# Nanobody replacements against a DUF7716 domain-containing protein

The target is a DUF7716 domain-containing protein from Gammaproteobacteria.

Target sequence: MTIDVLITLATVLLKIEDLPWEYALYIPAAEATWSEDMKCMVLDPEETDDPDDDPDVAKVNCLKYALTISDVQDIVENANAQKKNIDSKVLLDAIKYYYDNGAFITLS

Starting nanobody, numbered sequentially along the chain: EVKLVESGGGLVQPGGSLRLSCAASGFTVSDAIMGWYRQTPGKQRDLVADILASGRTYYGDSVKGRFTISRDNTKNTVYLQMNSLKPEDTAVYYCARRENIGGTRRKYWGQGTQVTVSS

In silico complex, binder last:
Amino acid sequence: MTIDVLITLATVLLKIEDLPWEYALYIPAAEATWSEDMKCMVLDPEETDDPDDDPDVAKVNCLKYALTISDVQDIVENANAQKKNIDSKVLLDAIKYYYDNGAFITLS
Amino acid sequence: EVKLVESGGGLVQPGGSLRLSCAASGFTVSDAIMGWYRQTPGKQRDLVADILASGRTYYGDSVKGRFTISRDNTKNTVYLQMNSLKPEDTAVYYCARRENIGGTRRKYWGQGTQVTVSS
Repeated sequence: MTIDVLITLATVLLKIEDLPWEYALYIPAAEATWSEDMKCMVLDPEETDDPDDDPDVAKVNCLKYALTISDVQDIVENANAQKKNIDSKVLLDAIKYYYDNGAFITLS
Repeated sequence: EVKLVESGGGLVQPGGSLRLSCAASGFTVSDAIMGWYRQTPGKQRDLVADILASGRTYYGDSVKGRFTISRDNTKNTVYLQMNSLKPEDTAVYYCARRENIGGTRRKYWGQGTQVTVSS
């Protein structure tokens, strides 16, 4: 069970291609530093263009909208195209960079 | 300035085909998340198709298998090929660029192009 429940970011990344692409990743509202153990949710963002309209379960759990699942799938695909055998720490860095910058990280 | 101009709409019979174009300026389409939305009067704009920066594509259930989103990076243009059109596909179709930086979501819209599917 991977949607509508608190799970780690590591679990999201492990299952990323099996998650519904139209859903979104919700992360701790106060978290400045991301980690693989960070508790997050995969929730339906309710097809709204209003940036202030988070699901109630996200608000109750002090979570905020981060990226769509399709965005995360895109980031992982880009990272894998740059380097073989990318570990989850490198994927975490790629996702955080994209979240902060709206652009893919360059992997050396 | 981000600018999106849709074209290619029109009147077509059920079962027919149309190709919509979205000419973009002020940014490079291959670096962006681009999509097509459609809207009937009195309703919200519904996602039809997305093409992401990597080239991955996603489709709404009602159009999957009938519509194809693509892009031509040399023309900075996004396309929507619409086949097997049905009357329920009648709508104004909008090209969009989706942006999300630090969780702040924005969409940039074109003016739209009317598609009417009618016998």

All structures here are computer models, and every effect on binding is predicted from them rather than measured.

## N100V and G103L

Together, the CDR3 replacements N100V and G103L give a large predicted loss against the starting design. Originally, binder Asn100 hydrogen-bonds to the backbone of target Ala66, while binder Gly103 grazes target Tyr65, Ala66 and Tyr99. The variant cannot be placed reliably on the target. Leucine may crowd a space suited to glycine, but the two effects cannot be separated.

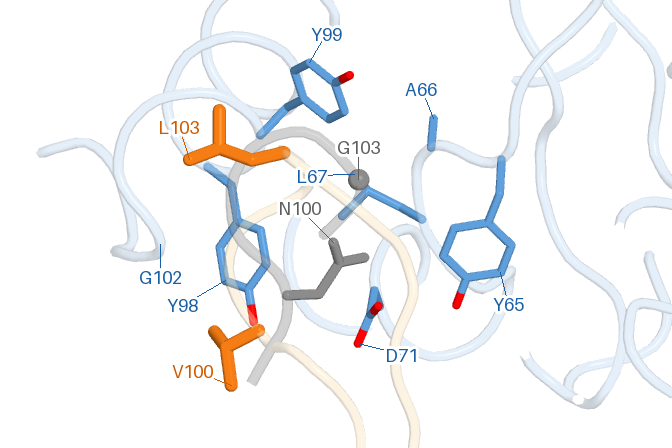
N100V and G103L near target Tyr65, Ala66 and Tyr99, with old side chains in gray, new ones in orange and target residues in blue. Throughout, dashed lines are the polar contacts of just the one model drawn; the text counts only contacts that most of the models share.

## S54L and R56H

With S54L and R56H in CDR2, the variant underperforms in silico. Binder position 54 trades a hydrogen bond to target Asp74 for packing against Asp74, Glu77, Asn78 and Phe104. Binder His56 touches target Asp74 and hydrogen-bonds to Glu77, but lacks the arginine's salt bridges to Glu17 and Glu77 and its bond to Gln73. The added packing apparently does not repay the polar contacts surrendered.

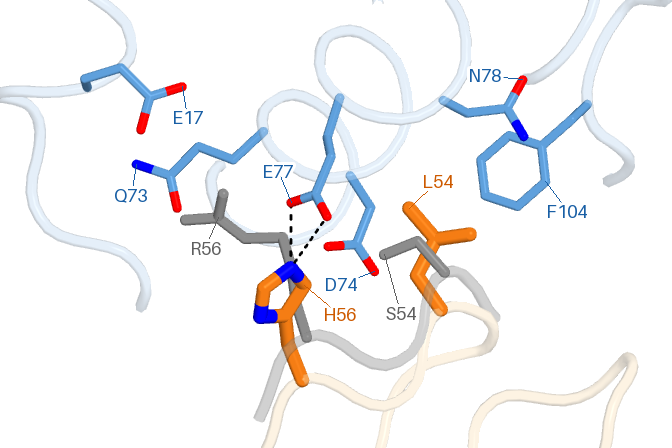
S54L and R56H with target Glu17, Gln73, Asp74, Glu77 and Phe104.

## I101Q

I101Q in CDR3 brings a predicted gain and becomes the running best. The isoleucine only brushes target residues 99 to 102, whereas glutamine rests against target Asp100. A polar amide plausibly suits this acidic spot better than a hydrocarbon does. Contacts also shift elsewhere: binder Gln44 and Asp50 now meet target Asp49 and Trp21, respectively, and some CDR3 hydrogen bonds disappear, so the cause may not be purely local.

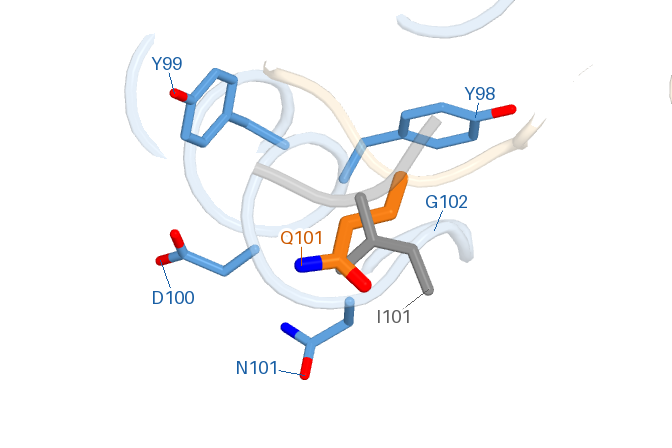
I101Q beside target Tyr99, Asp100 and Asn101.

## R56Y

The CDR2 replacement R56Y underperforms the running best by a wide margin in silico. Binder Arg56 forms salt bridges with target Glu17 and Glu77 and hydrogen-bonds to the backbone of Gln73. Tyrosine merely skims target Asp74. Its rigid ring seems unable to find useful packing in exchange for the lost interactions.

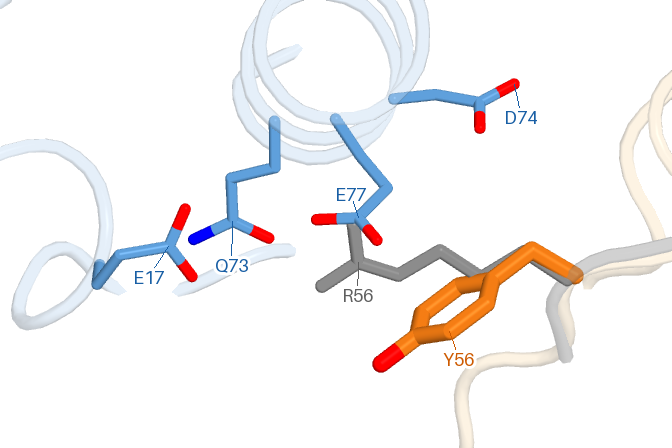
R56Y among target Glu17, Gln73, Asp74 and Glu77.

## R98K and G103D

A large predicted loss follows from combining R98K and G103D in CDR3. In the running best, binder Arg98 pairs with target Asp71, and binder Gly103 makes a backbone-to-backbone hydrogen bond with target Ala66. The variant yields no trustworthy bound arrangement. Aspartate could restrict the loop or be repelled by this acidic target, although the lysine may also contribute.

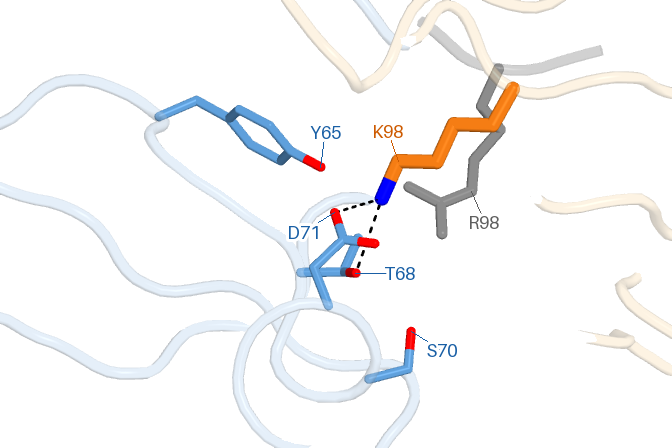
R98K near target Thr68, Ser70 and Asp71.

## Q101L and T104K

The variant carrying Q101L and T104K, both in CDR3, underperforms in silico. Binder Leu101 leans on target Asn101, where glutamine contacted Asp100. Binder position 104 hardly reaches target Tyr65 as either threonine or lysine, so the added charge finds no salt bridge. Losing the glutamine is a plausible cause, though the pair does not isolate it.

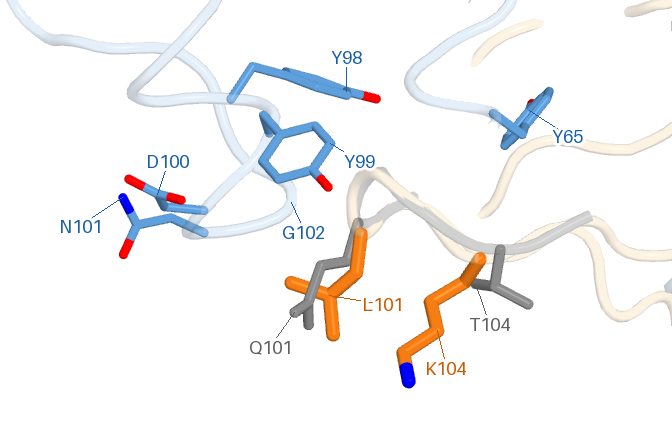
Q101L and T104K with target Tyr65, Asp100 and Asn101.

## R98K

On its own, R98K produces a predicted loss. Lysine keeps the salt bridge to target Asp71 and adds a hydrogen bond to Thr68. Farther away, however, binder Asp50 leaves target Trp21, and binder Lys107 loses its salt bridge to target Glu46. Conserving charge does not seem sufficient, perhaps because arginine's broad, flat tip sets a different geometry. The earlier pairing with G103D fares worse still, suggesting that the aspartate adds harm of its own.

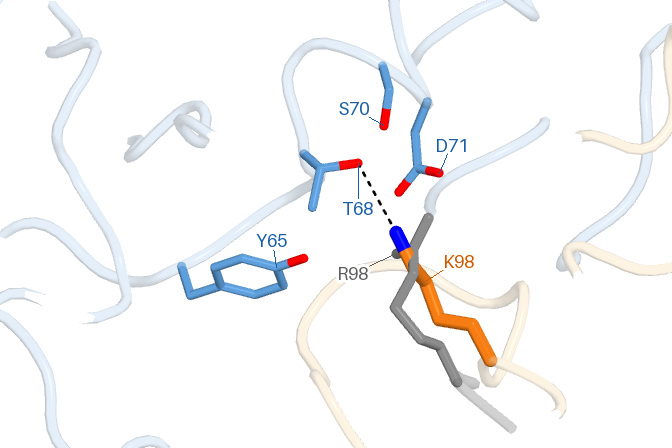
R98K alongside target Tyr65, Thr68 and Asp71.

## I33N and Q101L

Pairing I33N in CDR1 with Q101L in CDR3 causes a large predicted loss. Binder Ile33 has only glancing contact with target Asp71 and Tyr98. Asparagine hydrogen-bonds to Asp71, but binder Arg98 loses its salt bridge there. Binder Leu101 again shifts from target Asp100 to Asn101, and binder Gly103 loses its backbone bond to target Ala66. Leaving Asp71 with a neutral partner in place of a charged one may be part of the cost.

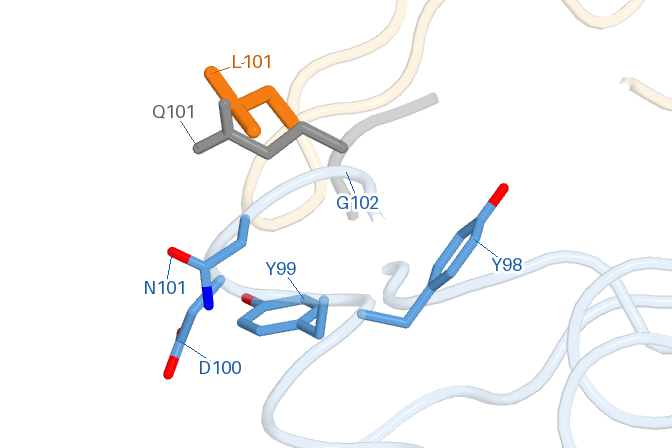
Q101L next to target Tyr99, Asp100 and Asn101.

## R56I

In silico, the CDR2 variant R56I underperforms badly. The salt bridges to target Glu17 and Glu77 vanish along with the bond to Gln73, and isoleucine scarcely reaches Asp74 and Glu77. Binder Gln101 also loses its packing against target Asp100. As with tyrosine, the likely problem is that nothing substantial replaces the arginine's contacts.

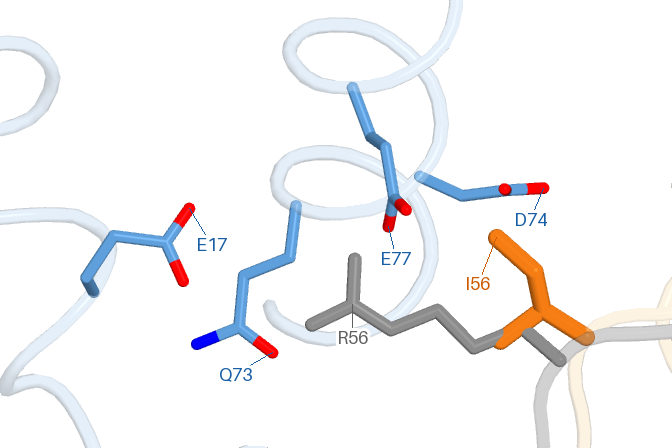
R56I with target Glu17, Gln73, Asp74 and Glu77.

## G102W

G102W in CDR3 leads to a large predicted loss. Tryptophan retains the glycine's backbone bond to target Tyr99, and it both packs against target Asp100 and hydrogen-bonds to its backbone. However, neighboring binder Gly103 loses its backbone bond to target Ala66. Glycine allows backbone shapes that other residues resist, so the added contacts may come at the price of a strained loop.

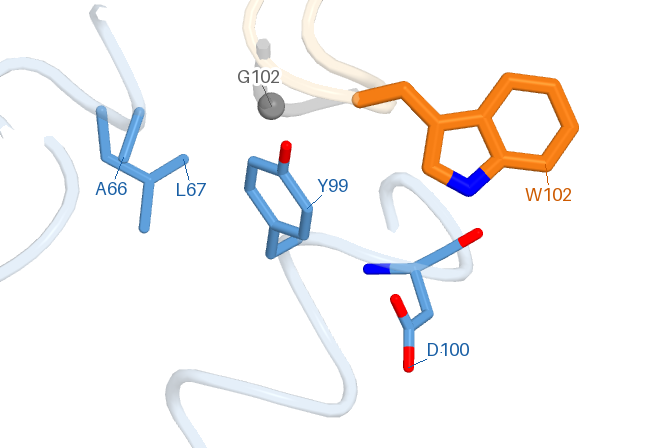
G102W near target Ala66, Tyr99 and Asp100.

## L52I

For L52I in CDR2, the predicted loss is large. Both isomers sit against target Asp74, so the local contacts do little to explain it. Elsewhere, binder Arg56 loses its bond to the backbone of target Gln73, and binder Gln101 stops packing against target Asp100. Isoleucine branches closer to the backbone than leucine does, which might disturb how CDR2 sits.

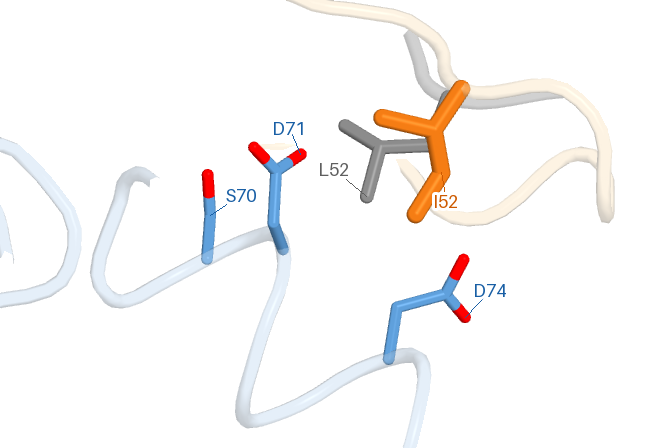
L52I beside target Ser70, Asp71 and Asp74.

## R98W

The CDR3 variant R98W greatly underperforms in silico. Tryptophan cannot reproduce the arginine's salt bridge to target Asp71, and no dependable model of the complex emerges. A bulky, neutral ring is probably a poor match for this site in both shape and charge.

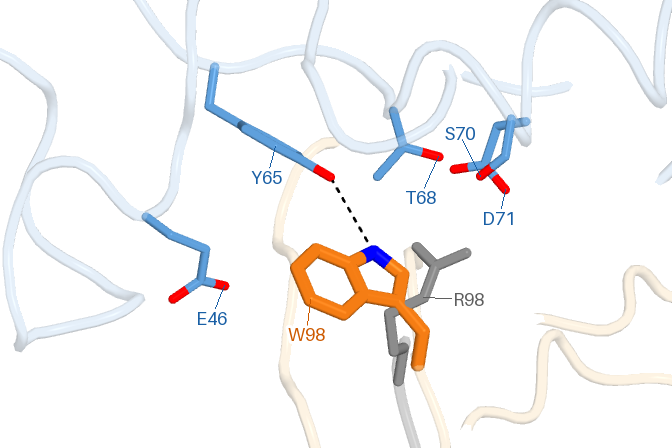
R98W with target Glu46, Tyr65, Thr68 and Asp71.

## R106Y

R106Y, farther along CDR3, results in a predicted loss. In the running best, binder Arg106 lies against target Pro51 and forms a salt bridge with Asp52. Tyrosine makes no lasting contact with the target, which suggests that this acidic loop is better served by a long, positive side chain.

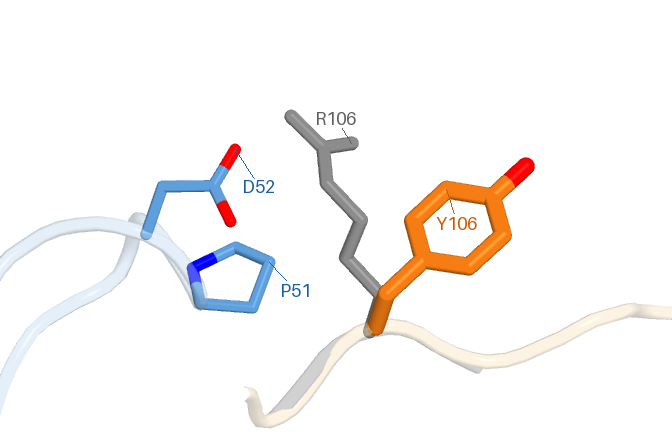
R106Y near target Pro51 and Asp52.

## I33N and Q101I

Combining I33N in CDR1 with Q101I, which restores the starting CDR3 residue, gives a predicted loss. Binder Asn33 again hydrogen-bonds to target Asp71 while the salt bridge from binder Arg98 disappears. Binder Ile101 gives up the glutamine's packing against target Asp100 for marginal contact. Undoing the earlier gain could explain the outcome alone, so the asparagine's share is uncertain.

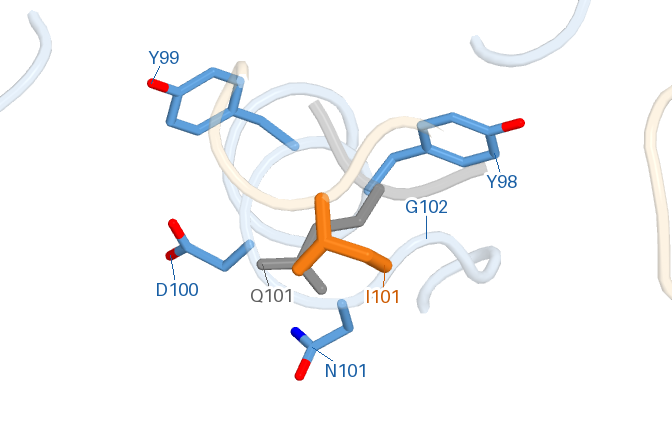
Q101I alongside target Tyr99, Asp100 and Asn101.

## A53L

The CDR2 variant A53L outperforms the running best in silico, and the replacement is carried forward with I101Q. Alanine has no consistent contact in the preceding design, whereas leucine reaches target Tyr98 and Phe104. The backbones of binder residues 53 and 54 also gain hydrogen bonds to target Asp74. The larger hydrophobic side chain probably covers the aromatic patch and helps seat CDR2, outweighing contacts lost at target Trp21 and Glu46.

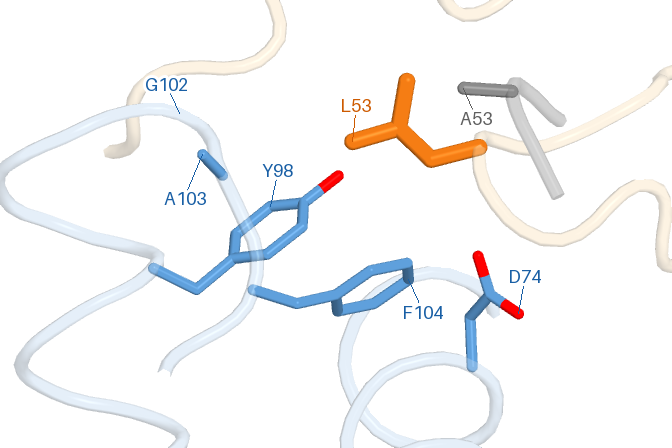
A53L with target Asp74, Tyr98 and Phe104.

## L52H

L52H in CDR2 leaves the prediction essentially unchanged and is not kept. Leucine lies against target Ser70 and Asp74. Histidine preserves both contacts, hydrogen-bonds to Ser70 and reaches Asp71, while binder Leu53 loses touch with target Tyr98. These changes may cancel out. Like leucine, histidine is unbranched at its first side-chain carbon, which could explain why it is tolerated where isoleucine is not.

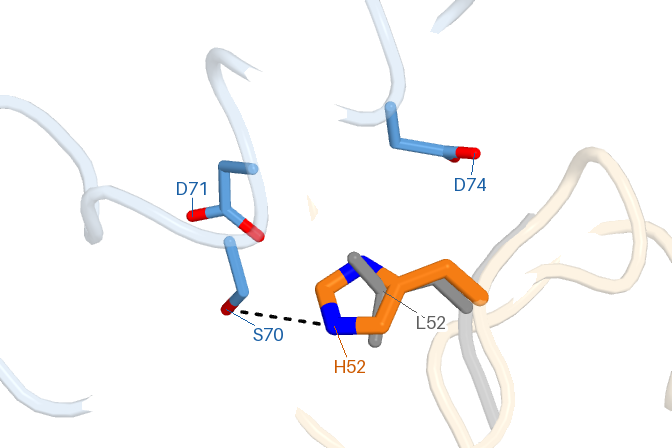
L52H next to target Ser70, Asp71 and Asp74.

## I33R and S54T

I33R in CDR1 and S54T in CDR2 together yield a predicted gain, and both join the running best. Where isoleucine made little contact, binder Arg33 forms a salt bridge with target Asp71, taking over from binder Arg98. Unlike asparagine, it keeps a positive charge on that carboxylate.

Binder Thr54 retains the serine's hydrogen bonds to target Asp74 and its contact with Phe104, and adds packing against Asp74, Glu77 and Asn78. Threonine thus offers the packing seen with leucine while preserving the hydroxyl. Either replacement, or both, could account for the gain.

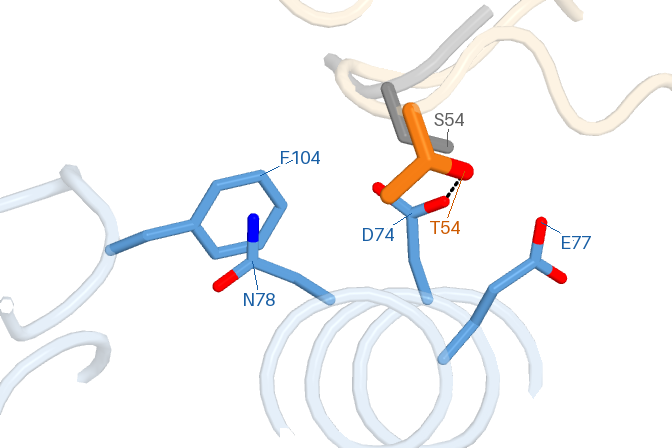
S54T among target Asp74, Glu77, Asn78 and Phe104.

## R105F

With R105F in CDR3, the variant underperforms in silico. Binder Arg105 rests against target Tyr65 and hydrogen-bonds to the backbones of Glu46 and Asp53. Phenylalanine keeps only the Tyr65 contact. Its ring has no hydrogen-bond donor, which probably explains the loss even though binder Arg98 regains its salt bridge to target Asp71.

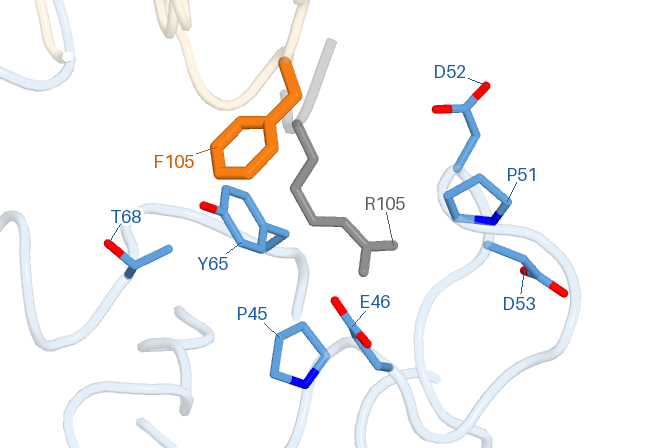
R105F near target Glu46, Asp53 and Tyr65.

## R56L

The CDR2 variant R56L is about level with the running best in silico and is not adopted. Leucine gives up the salt bridges to target Glu17 and Glu77 and the contacts with Gln73, but still packs against Glu77. Neither tyrosine nor isoleucine achieves that packing, so shape may matter here as well as charge. Those variants also lack binder Arg33, Leu53 and Thr54, which may make Arg56 more dispensable.

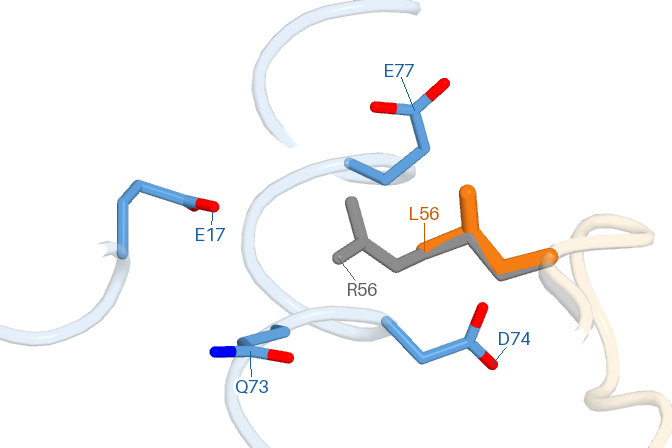
R56L beside target Glu17, Gln73 and Glu77.

## The overall best design and what the target favors

The overall best design carries I33R, A53L, S54T and I101Q. It shows a large predicted gain over the start, and its interface is modelled with confidence.

Final sequence: EVKLVESGGGLVQPGGSLRLSCAASGFTVSDARMGWYRQTPGKQRDLVADILLTGRTYYGDSVKGRFTISRDNTKNTVYLQMNSLKPEDTAVYYCARRENQGGTRRKYWGQGTQVTVSS

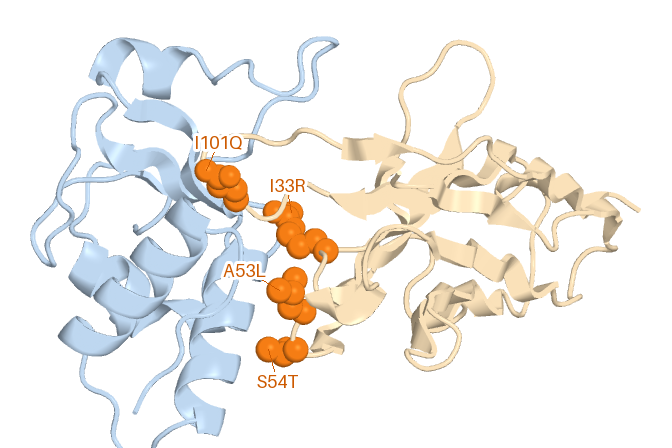
The whole final complex, with the target in pale blue, the binder in pale orange and the side chains changed by I33R, A53L, S54T and I101Q as orange spheres.

The predictions favor a positive partner for target Asp71, supplied first by binder Arg98 and finally by Arg33. While binder position 98 holds that role, arginine is preferred to lysine and strongly preferred to tryptophan. Arginines at binder positions 105 and 106, beside the target's acidic loop, also do better than the aromatic residues tried.

In CDR2, the predictions favor close packing combined with hydrogen bonds to target Asp74. Binder Leu53 covers target Phe104, and Thr54, tested only alongside Arg33, provides both a hydroxyl and packing. Binder position 52 accepts leucine or histidine, but isoleucine is disfavored. At binder position 56, arginine reaches target Glu17 and Glu77, leucine roughly matches it in the final design, and tyrosine and isoleucine fare poorly in an earlier one. Binder Leu47 and Tyr58 contact target Trp21, though neither is varied.

In the middle of CDR3, the predictions favor polar glutamine at binder position 101 and glycines at 102 and 103, whose backbones bond to target Tyr99 and Ala66. They argue against putting bulky or acidic side chains on these glycine positions, and against assuming that extra contacts alone make a better design.